Designing a nanobody against a Cetobacterium FMN-binding domain-containing protein

The binder covers a lysine-rich helical surface of its target, an FMN-binding domain-containing protein from Cetobacterium, together with a neighbouring loop. All structures and binding outcomes here come from computation, not measurement.

Target sequence: MKKILIFSFLISTLTFSSESIGVGKDDKYGYEIKLKLEKDSNGKIKNIEILEDNTKKSISRKALPKLIAEAKIKNSADIDSIAGATYTSDVFKKALKAALENTK

Starting nanobody: EVQLVESGGGLVQAGGSLRLSCAASGSDADLILSRWYRQAPGKQRELVASITFLGSTNYVDSVKGRFTISRDNAENTLYLQMNSLKPEDTAVYYCWDQRFGTGIEDYWGQGTQVTVSS

A model of the two together, with the target as the first chain:
Amino acid sequence: MKKILIFSFLISTLTFSSESIGVGKDDKYGYEIKLKLEKDSNGKIKNIEILEDNTKKSISRKALPKLIAEAKIKNSADIDSIAGATYTSDVFKKALKAALENTK
Amino acid sequence: EVQLVESGGGLVQAGGSLRLSCAASGSDADLILSRWYRQAPGKQRELVASITFLGSTNYVDSVKGRFTISRDNAENTLYLQMNSLKPEDTAVYYCWDQRFGTGIEDYWGQGTQVTVSS
Repeated sequence: MKKILIFSFLISTLTFSSESIGVGKDDKYGYEIKLKLEKDSNGKIKNIEILEDNTKKSISRKALPKLIAEAKIKNSADIDSIAGATYTSDVFKKALKAALENTK
Repeated sequence: EVQLVESGGGLVQAGGSLRLSCAASGSDADLILSRWYRQAPGKQRELVASITFLGSTNYVDSVKGRFTISRDNAENTLYLQMNSLKPEDTAVYYCWDQRFGTGIEDYWGQGTQVTVSS
């Protein structure tokens, strides 16, 4: 009699995500934001990490978290600017748009 | 750093209304990504509604059309208007705000009790 060994493998569900880099620049002051975008397996924005930011830090420190939260809720770069932070908002939106296009 | 304090809970009859408030204070009290959660006895804490600084909102289906999340940026205050209350809405309600500084930091209030009697 041959004994058949059946190995039961526990298959973990793997969540797949994608990452991309986006860079946004303004035309007037040379402000630049570089960010890393991570999307979940459903294509929704999971995380936005600011890699480089040469804008005014006193403004961007307050504006960037608000812009990140808005982008995540809307799942889009098409978001409103933060009052008093127009250049930061515009450069962030350009960077995010570029990152979103790189994941297509 | 931020401190969150809820108020406005209480006892109300089914069909009634309550308005919860969550006051933010501290050295940086801007509300960034804010939510109301609730926890009924013996259940896991669940999301109720979310709002961003710019006013974009999401709701769970069980409260849509009955609950309204809102904020006052000048007062750093989060609100939950609860209408057409049901006994199933009985829970401790918590406000929550997430920050995106050097890392992701979550802040919780201590909770306010809402009890809906039939």

Residues are numbered sequentially along each chain, not by an antibody scheme. Each trial edits the binder and is compared with the parent, the best design so far.

Trial 1. Q: What does L33W/T52H/F53S do? A: It is predicted to bind far worse, with no reliable placement on the target. In the parent, CDR1 Leu33 and CDR2 Thr52 touch target Ile73, Thr52 hydrogen-bonds to target Glu70, and CDR2 Phe53 rests on target Lys66 and Ile82. Crowding and the lost phenyl ring may both matter.

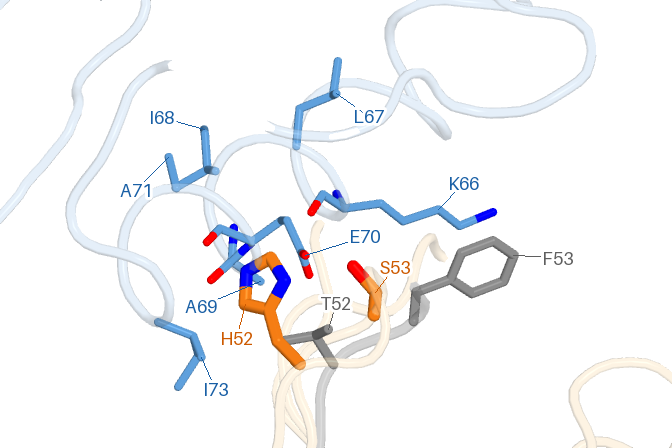
T52H/F53S laid onto the parent's pose near target Lys66, Glu70 and Ile73, with old side chains gray, new ones orange and target residues blue. Here and below, any dashes link polar atoms that lie close in one sampled model; the discussion ignores those that don't recur across predictions.

Trial 2. Q: How does L33F/L54I fare? A: Expect a much weaker binder, whose position is uncertain. Leu33 meets target Ile73, while CDR2 Leu54 lies against target Glu70, Asp80 and Ile82. Both replacements remain hydrophobic, which suggests that shape matters at one or both sites.

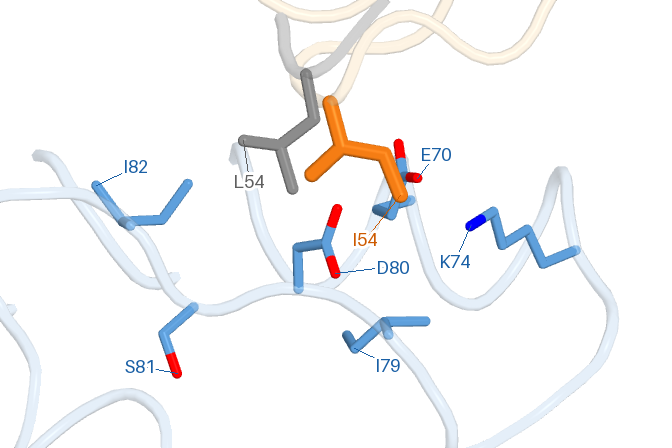
L54I laid onto the parent's pose near target Glu70, Asp80 and Ile82.

Trial 3. Q: What follows from D30Y/F53L? A: The variant is predicted to bind far worse and finds no convincing pose. Tyrosine cannot reproduce the salt bridges from CDR1 Asp30 to target Lys62 and Lys66, and leucine lacks Phe53's flat face for target Lys66 and Ile82. Either loss could be responsible.

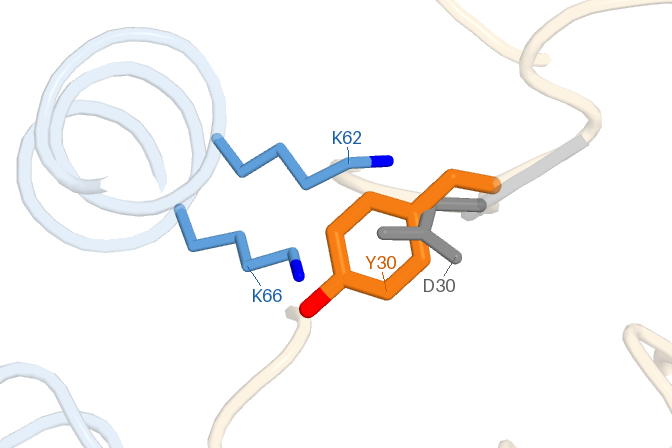
D30Y laid onto the parent's pose near target Lys62 and Lys66.

Trial 4. Q: What about L54I alone? A: This too is expected to be a far weaker binder, without a dependable pose. Isoleucine matches leucine in size but branches closer to the backbone, so it probably fits poorly among target Glu70, Asp80 and Ile82.

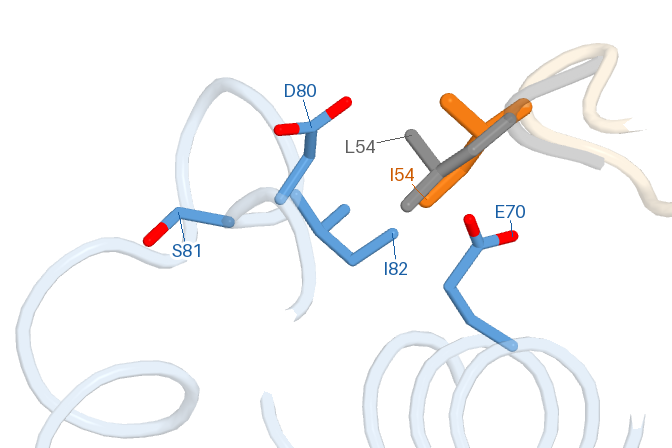
L54I beside target Glu70, Asp80 and Ile82.

Trial 5. Q: What is the effect of L33V? A: It is predicted to bind much worse, and cannot be placed with confidence. The shorter valine may fall short of target Ile73, which Leu33 reaches, or may alter how the binder's own loops are supported.

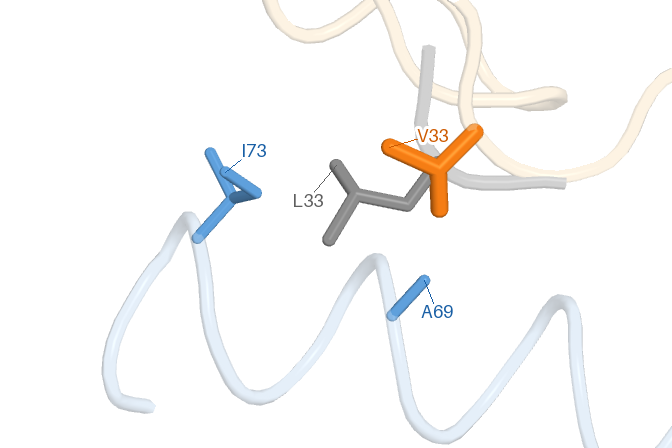
L33V near target Ala69 and Ile73.

Trial 6. Q: How does I32T/F53E compare? A: A far weaker binder is expected, with no clear pose. CDR1 Ile32 covers target Pro65 and Lys66, and Phe53 covers Lys66 and Ile82. Polar replacements plausibly spoil this nonpolar packing, even though glutamate might pair with a lysine.

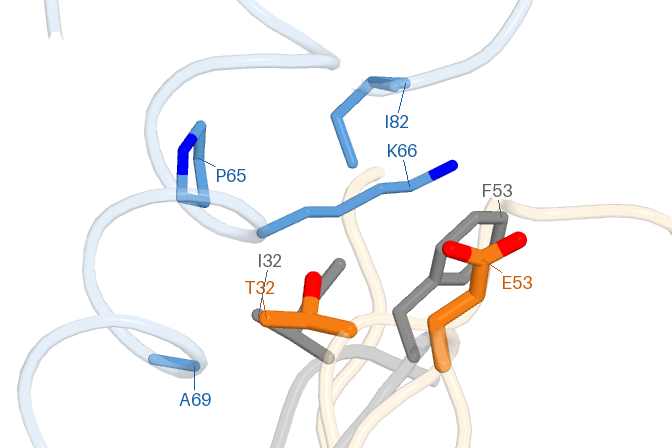
I32T/F53E near target Pro65, Lys66 and Ile82.

Trial 7. Q: What does D28Y/L33W/S56H do? A: It is predicted to bind far worse, leaving its placement unresolved. CDR1 Asp28 forms salt bridges with target Arg61 and Lys62, Leu33 touches target Ile73, and CDR2 Ser56 hydrogen-bonds to target Glu70. Lost charge and added bulk cannot be told apart here.

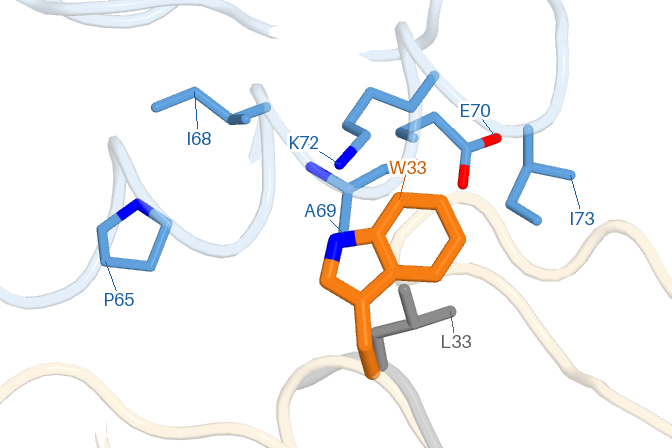
L33W laid onto the parent's pose near target Ala69, Lys72 and Ile73.

Trial 8. Q: What happens with L54A? A: The expectation is a much weaker binder with no trustworthy pose. A methyl group likely leaves empty the space Leu54 fills beside target Glu70, Asp80 and Ile82. Together with L54I, this suggests a need for both size and shape.

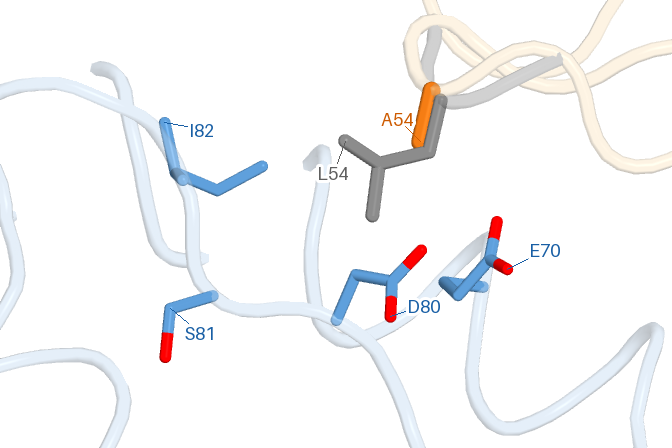
L54A beside target Glu70, Asp80 and Ile82.

Trial 9. Q: How does Q98L/E105R fare? A: It is predicted to bind better and becomes the parent. In CDR3, Gln98 only grazes target Lys72, and Leu98, Glu105 and Arg105 make no lasting target contact. Elsewhere, binder Asn58 gains contact with target Ile73, and binder Phe100 with target Arg61 and Lys62. Asp28 and Asp30 lose their salt bridges to Lys62, and Leu33 leaves Ile73. The benefit seems indirect, perhaps through loop shape, and neither edit can be singled out.

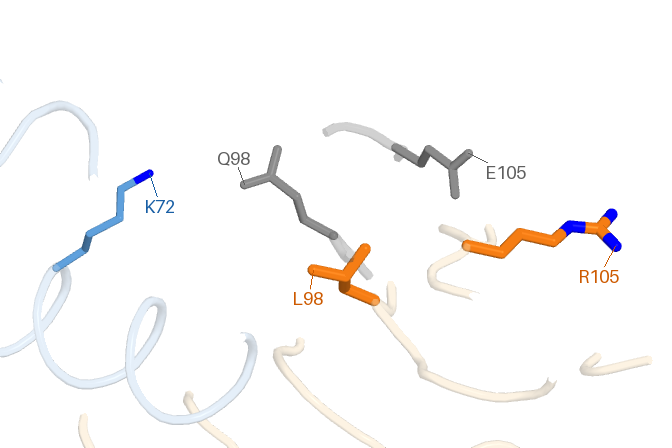
Q98L/E105R with target Lys72.

Trial 10. Q: What comes of I32S/T57L? A: Expect a far weaker binder that settles on no firm pose. Serine gives up the hydrocarbon that Ile32 lays on target Pro65 and Lys66, whereas CDR2 Thr57 only brushes target Ile73. That makes I32S the likelier cause, though it is not tested alone.

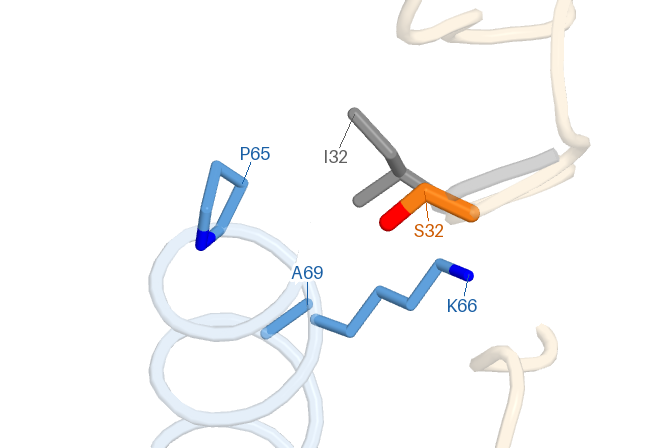
I32S laid onto the parent's pose near target Pro65 and Lys66.

Trial 11. Q: What does L54Y/S56R/F100Y do? A: The combination is predicted to bind much worse, and its pose is unreliable. It enlarges Leu54 beside the target loop, replaces Ser56's short hydrogen-bonding group at target Glu70, and adds a hydroxyl to CDR3 Phe100 near target Arg61 and Lys62. Position 54's sensitivity makes it a suspect.

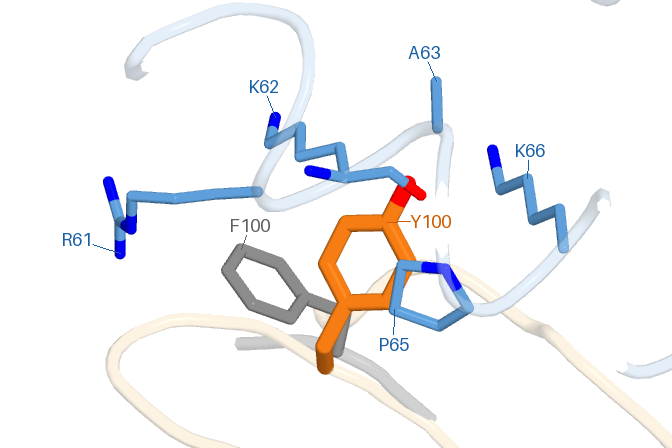
F100Y laid onto the parent's pose near target Arg61, Lys62, Pro65 and Lys66.

Trial 12. Q: What is the effect of L31F? A: It is expected to be a stronger binder, and is carried forward. Both leucine and phenylalanine at this CDR1 position make only glancing contact with target Lys66, so contacts do not explain the gain. The ring might steady the loop.

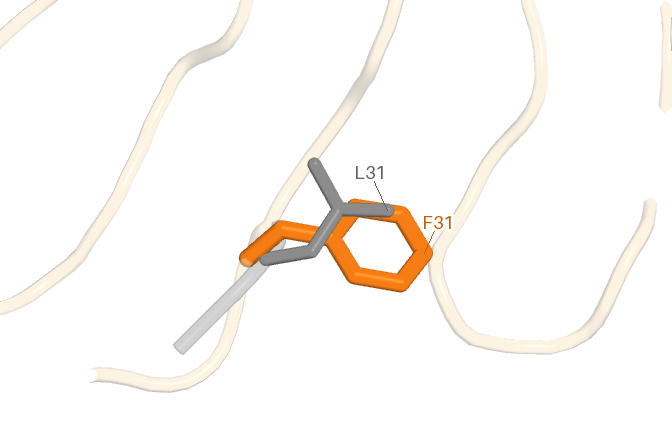
L31F, with no target residue near enough to be drawn.

Trial 13. Q: How does N58D/T102D/D106E compare? A: This variant is predicted to bind better and takes over as the parent. CDR2 Asp58 touches target Ile73 as Asn58 does, and CDR3 positions 102 and 106 have no stable target contact before or after. Extra negative charge may suit the lysine-rich surface, but no edit is isolated.

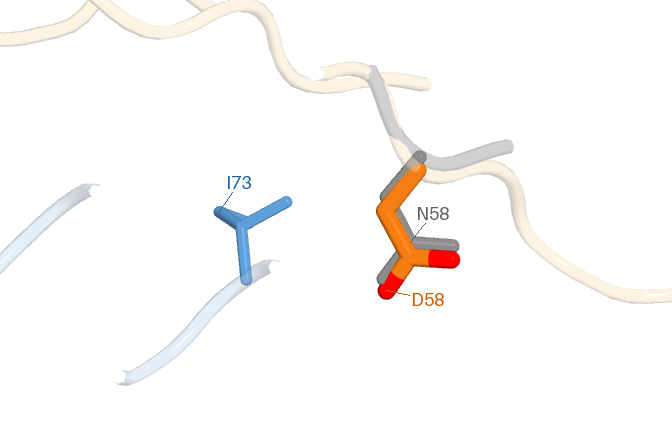
N58D beside target Ile73.

Trial 14. Q: What follows from F31M/F53W/L54P? A: A much weaker binder is expected. Met31 still just skims target Lys66. Trp53 keeps the packing on target Lys66 and Ile82 and adds a hydrogen bond to the Lys66 backbone. Pro54, however, retains only target Glu70, losing Asp80 and Ile82. That loss may outweigh the gains, which include Leu33 on target Ile73 and a salt bridge from Asp58 to target Lys44.

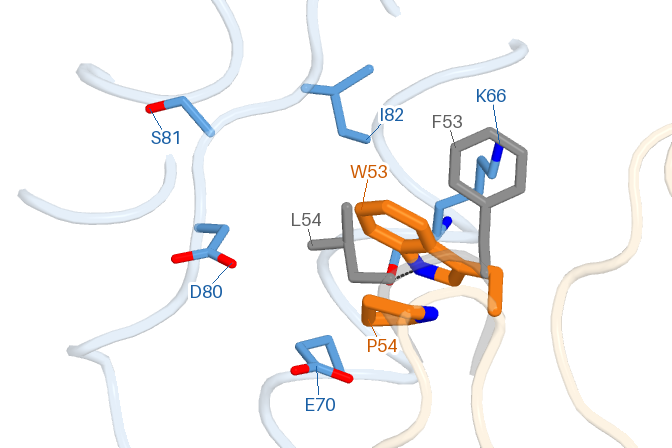
F53W/L54P near target Lys66, Glu70, Asp80 and Ile82.

Trial 15. Q: What happens with F100D? A: It is predicted to bind worse. Asp100 forms a salt bridge with target Arg61 but gives up the ring's packing on target Lys62, Pro65 and Lys66. Covering proline and the lysines' hydrocarbon stems appears more valuable than this charge pair.

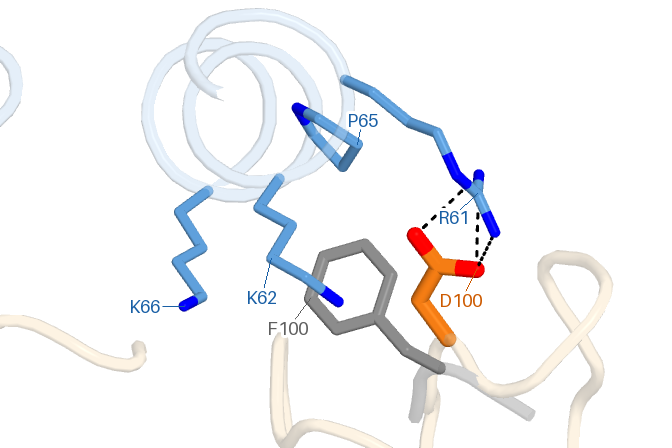
F100D near target Arg61, Lys62, Pro65 and Lys66.

Trial 16. Q: How does L54N/S56H fare? A: It is expected to be a far weaker binder. His56 preserves Ser56's hydrogen bond to target Glu70 and contact with target Lys74, but Asn54 keeps only Glu70, releasing target Asp80 and Ile82. Binder Leu33 gains Ile73, and Thr52 and Phe53 press on Glu70, while Asp30 loses its salt bridge to Lys66 and Phe100 leaves Pro65 and Lys66. Losing Leu54 may let the binder shift.

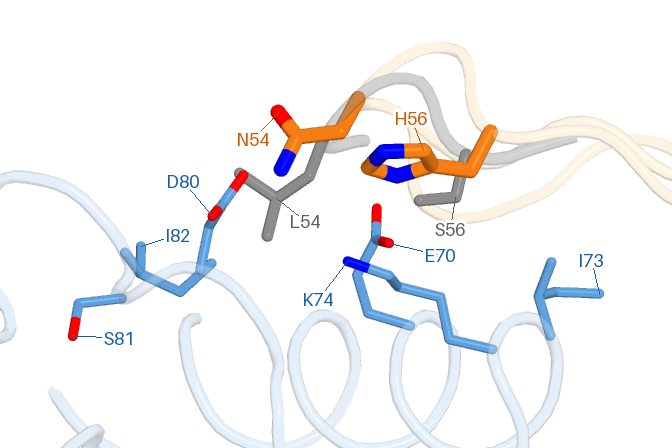
L54N/S56H near target Glu70, Lys74, Asp80 and Ile82.

Trial 17. Q: What about F53N? A: It is predicted to bind far worse, with no credible placement. This lone edit shows the importance of Phe53: a small polar amide presumably cannot replace its ring against target Lys66 and Ile82.

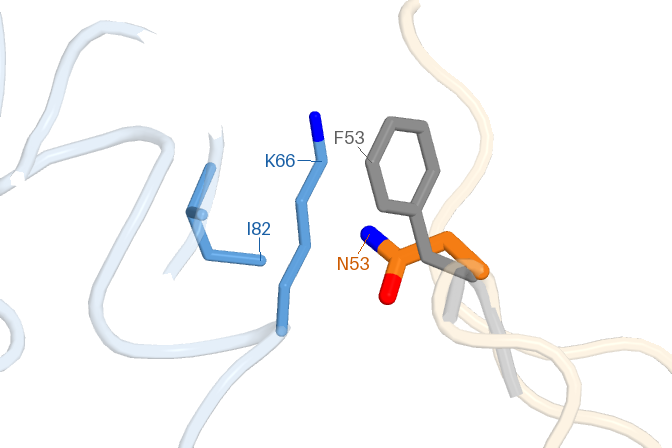
F53N laid onto the parent's pose near target Lys66 and Ile82.

Trial 18. Q: What does T52Y/T57K do? A: Expect a much weaker binder whose pose stays in doubt. Tyrosine may be too large where Thr52 hydrogen-bonds to target Glu70 and touches Ile73. Lysine replaces the marginal contact of Thr57 with Ile73 and adds positive charge near a basic surface. Either could contribute.

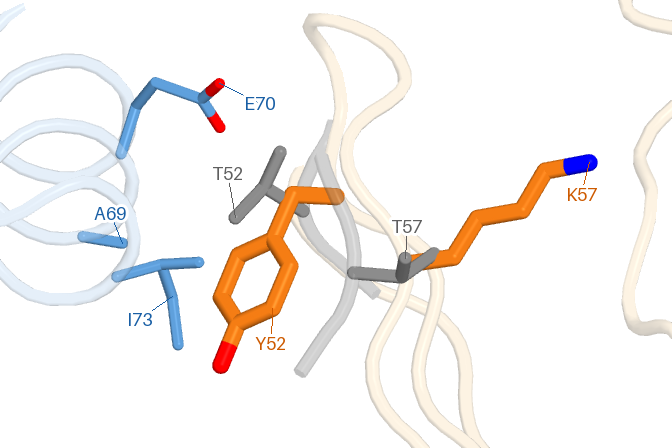
T52Y/T57K near target Ala69, Glu70 and Ile73.

The best design is that of trial 13. It carries L31F/N58D/Q98L/T102D/E105R/D106E and is predicted to bind far better than the starting nanobody.

Final sequence: EVQLVESGGGLVQAGGSLRLSCAASGSDADFILSRWYRQAPGKQRELVASITFLGSTDYVDSVKGRFTISRDNAENTLYLQMNSLKPEDTAVYYCWDLRFGDGIREYWGQGTQVTVSS

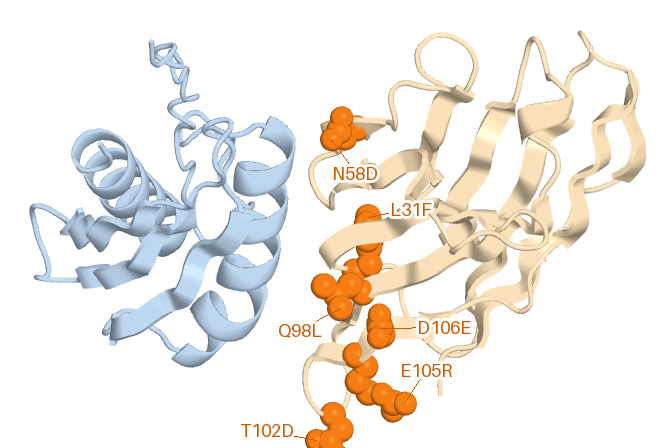
The final complex, with the target pale blue, the binder pale orange and side chains that differ from the start as orange spheres.

What does this target want from a binder? The predictions favor closely fitted nonpolar side chains: leucine at 54 against target Glu70, Asp80 and Ile82, and phenylalanine at 53 on target Lys66 and Ile82 and at 100 on target Lys62, Pro65 and Lys66. Binder Ile32 and Ile104 also cover Pro65. Leu33 is worth keeping, although it has no steady target contact in the final model.

Around this core, the favored design has Asp30 pairing with target Lys62 and Lys66, small hydroxyl side chains at 52 and 56 hydrogen-bonding to target Glu70, and Asp58 on target Ile73. These positions change only in combinations, so their individual needs are less certain.

The predictions argue against reshaping or shrinking Leu54, shortening Leu33, and trading the rings at 53 or 100 for small polar groups, even to gain a salt bridge. The predicted gains come from edits at or beyond the rim of the interface that leave the core side chains intact.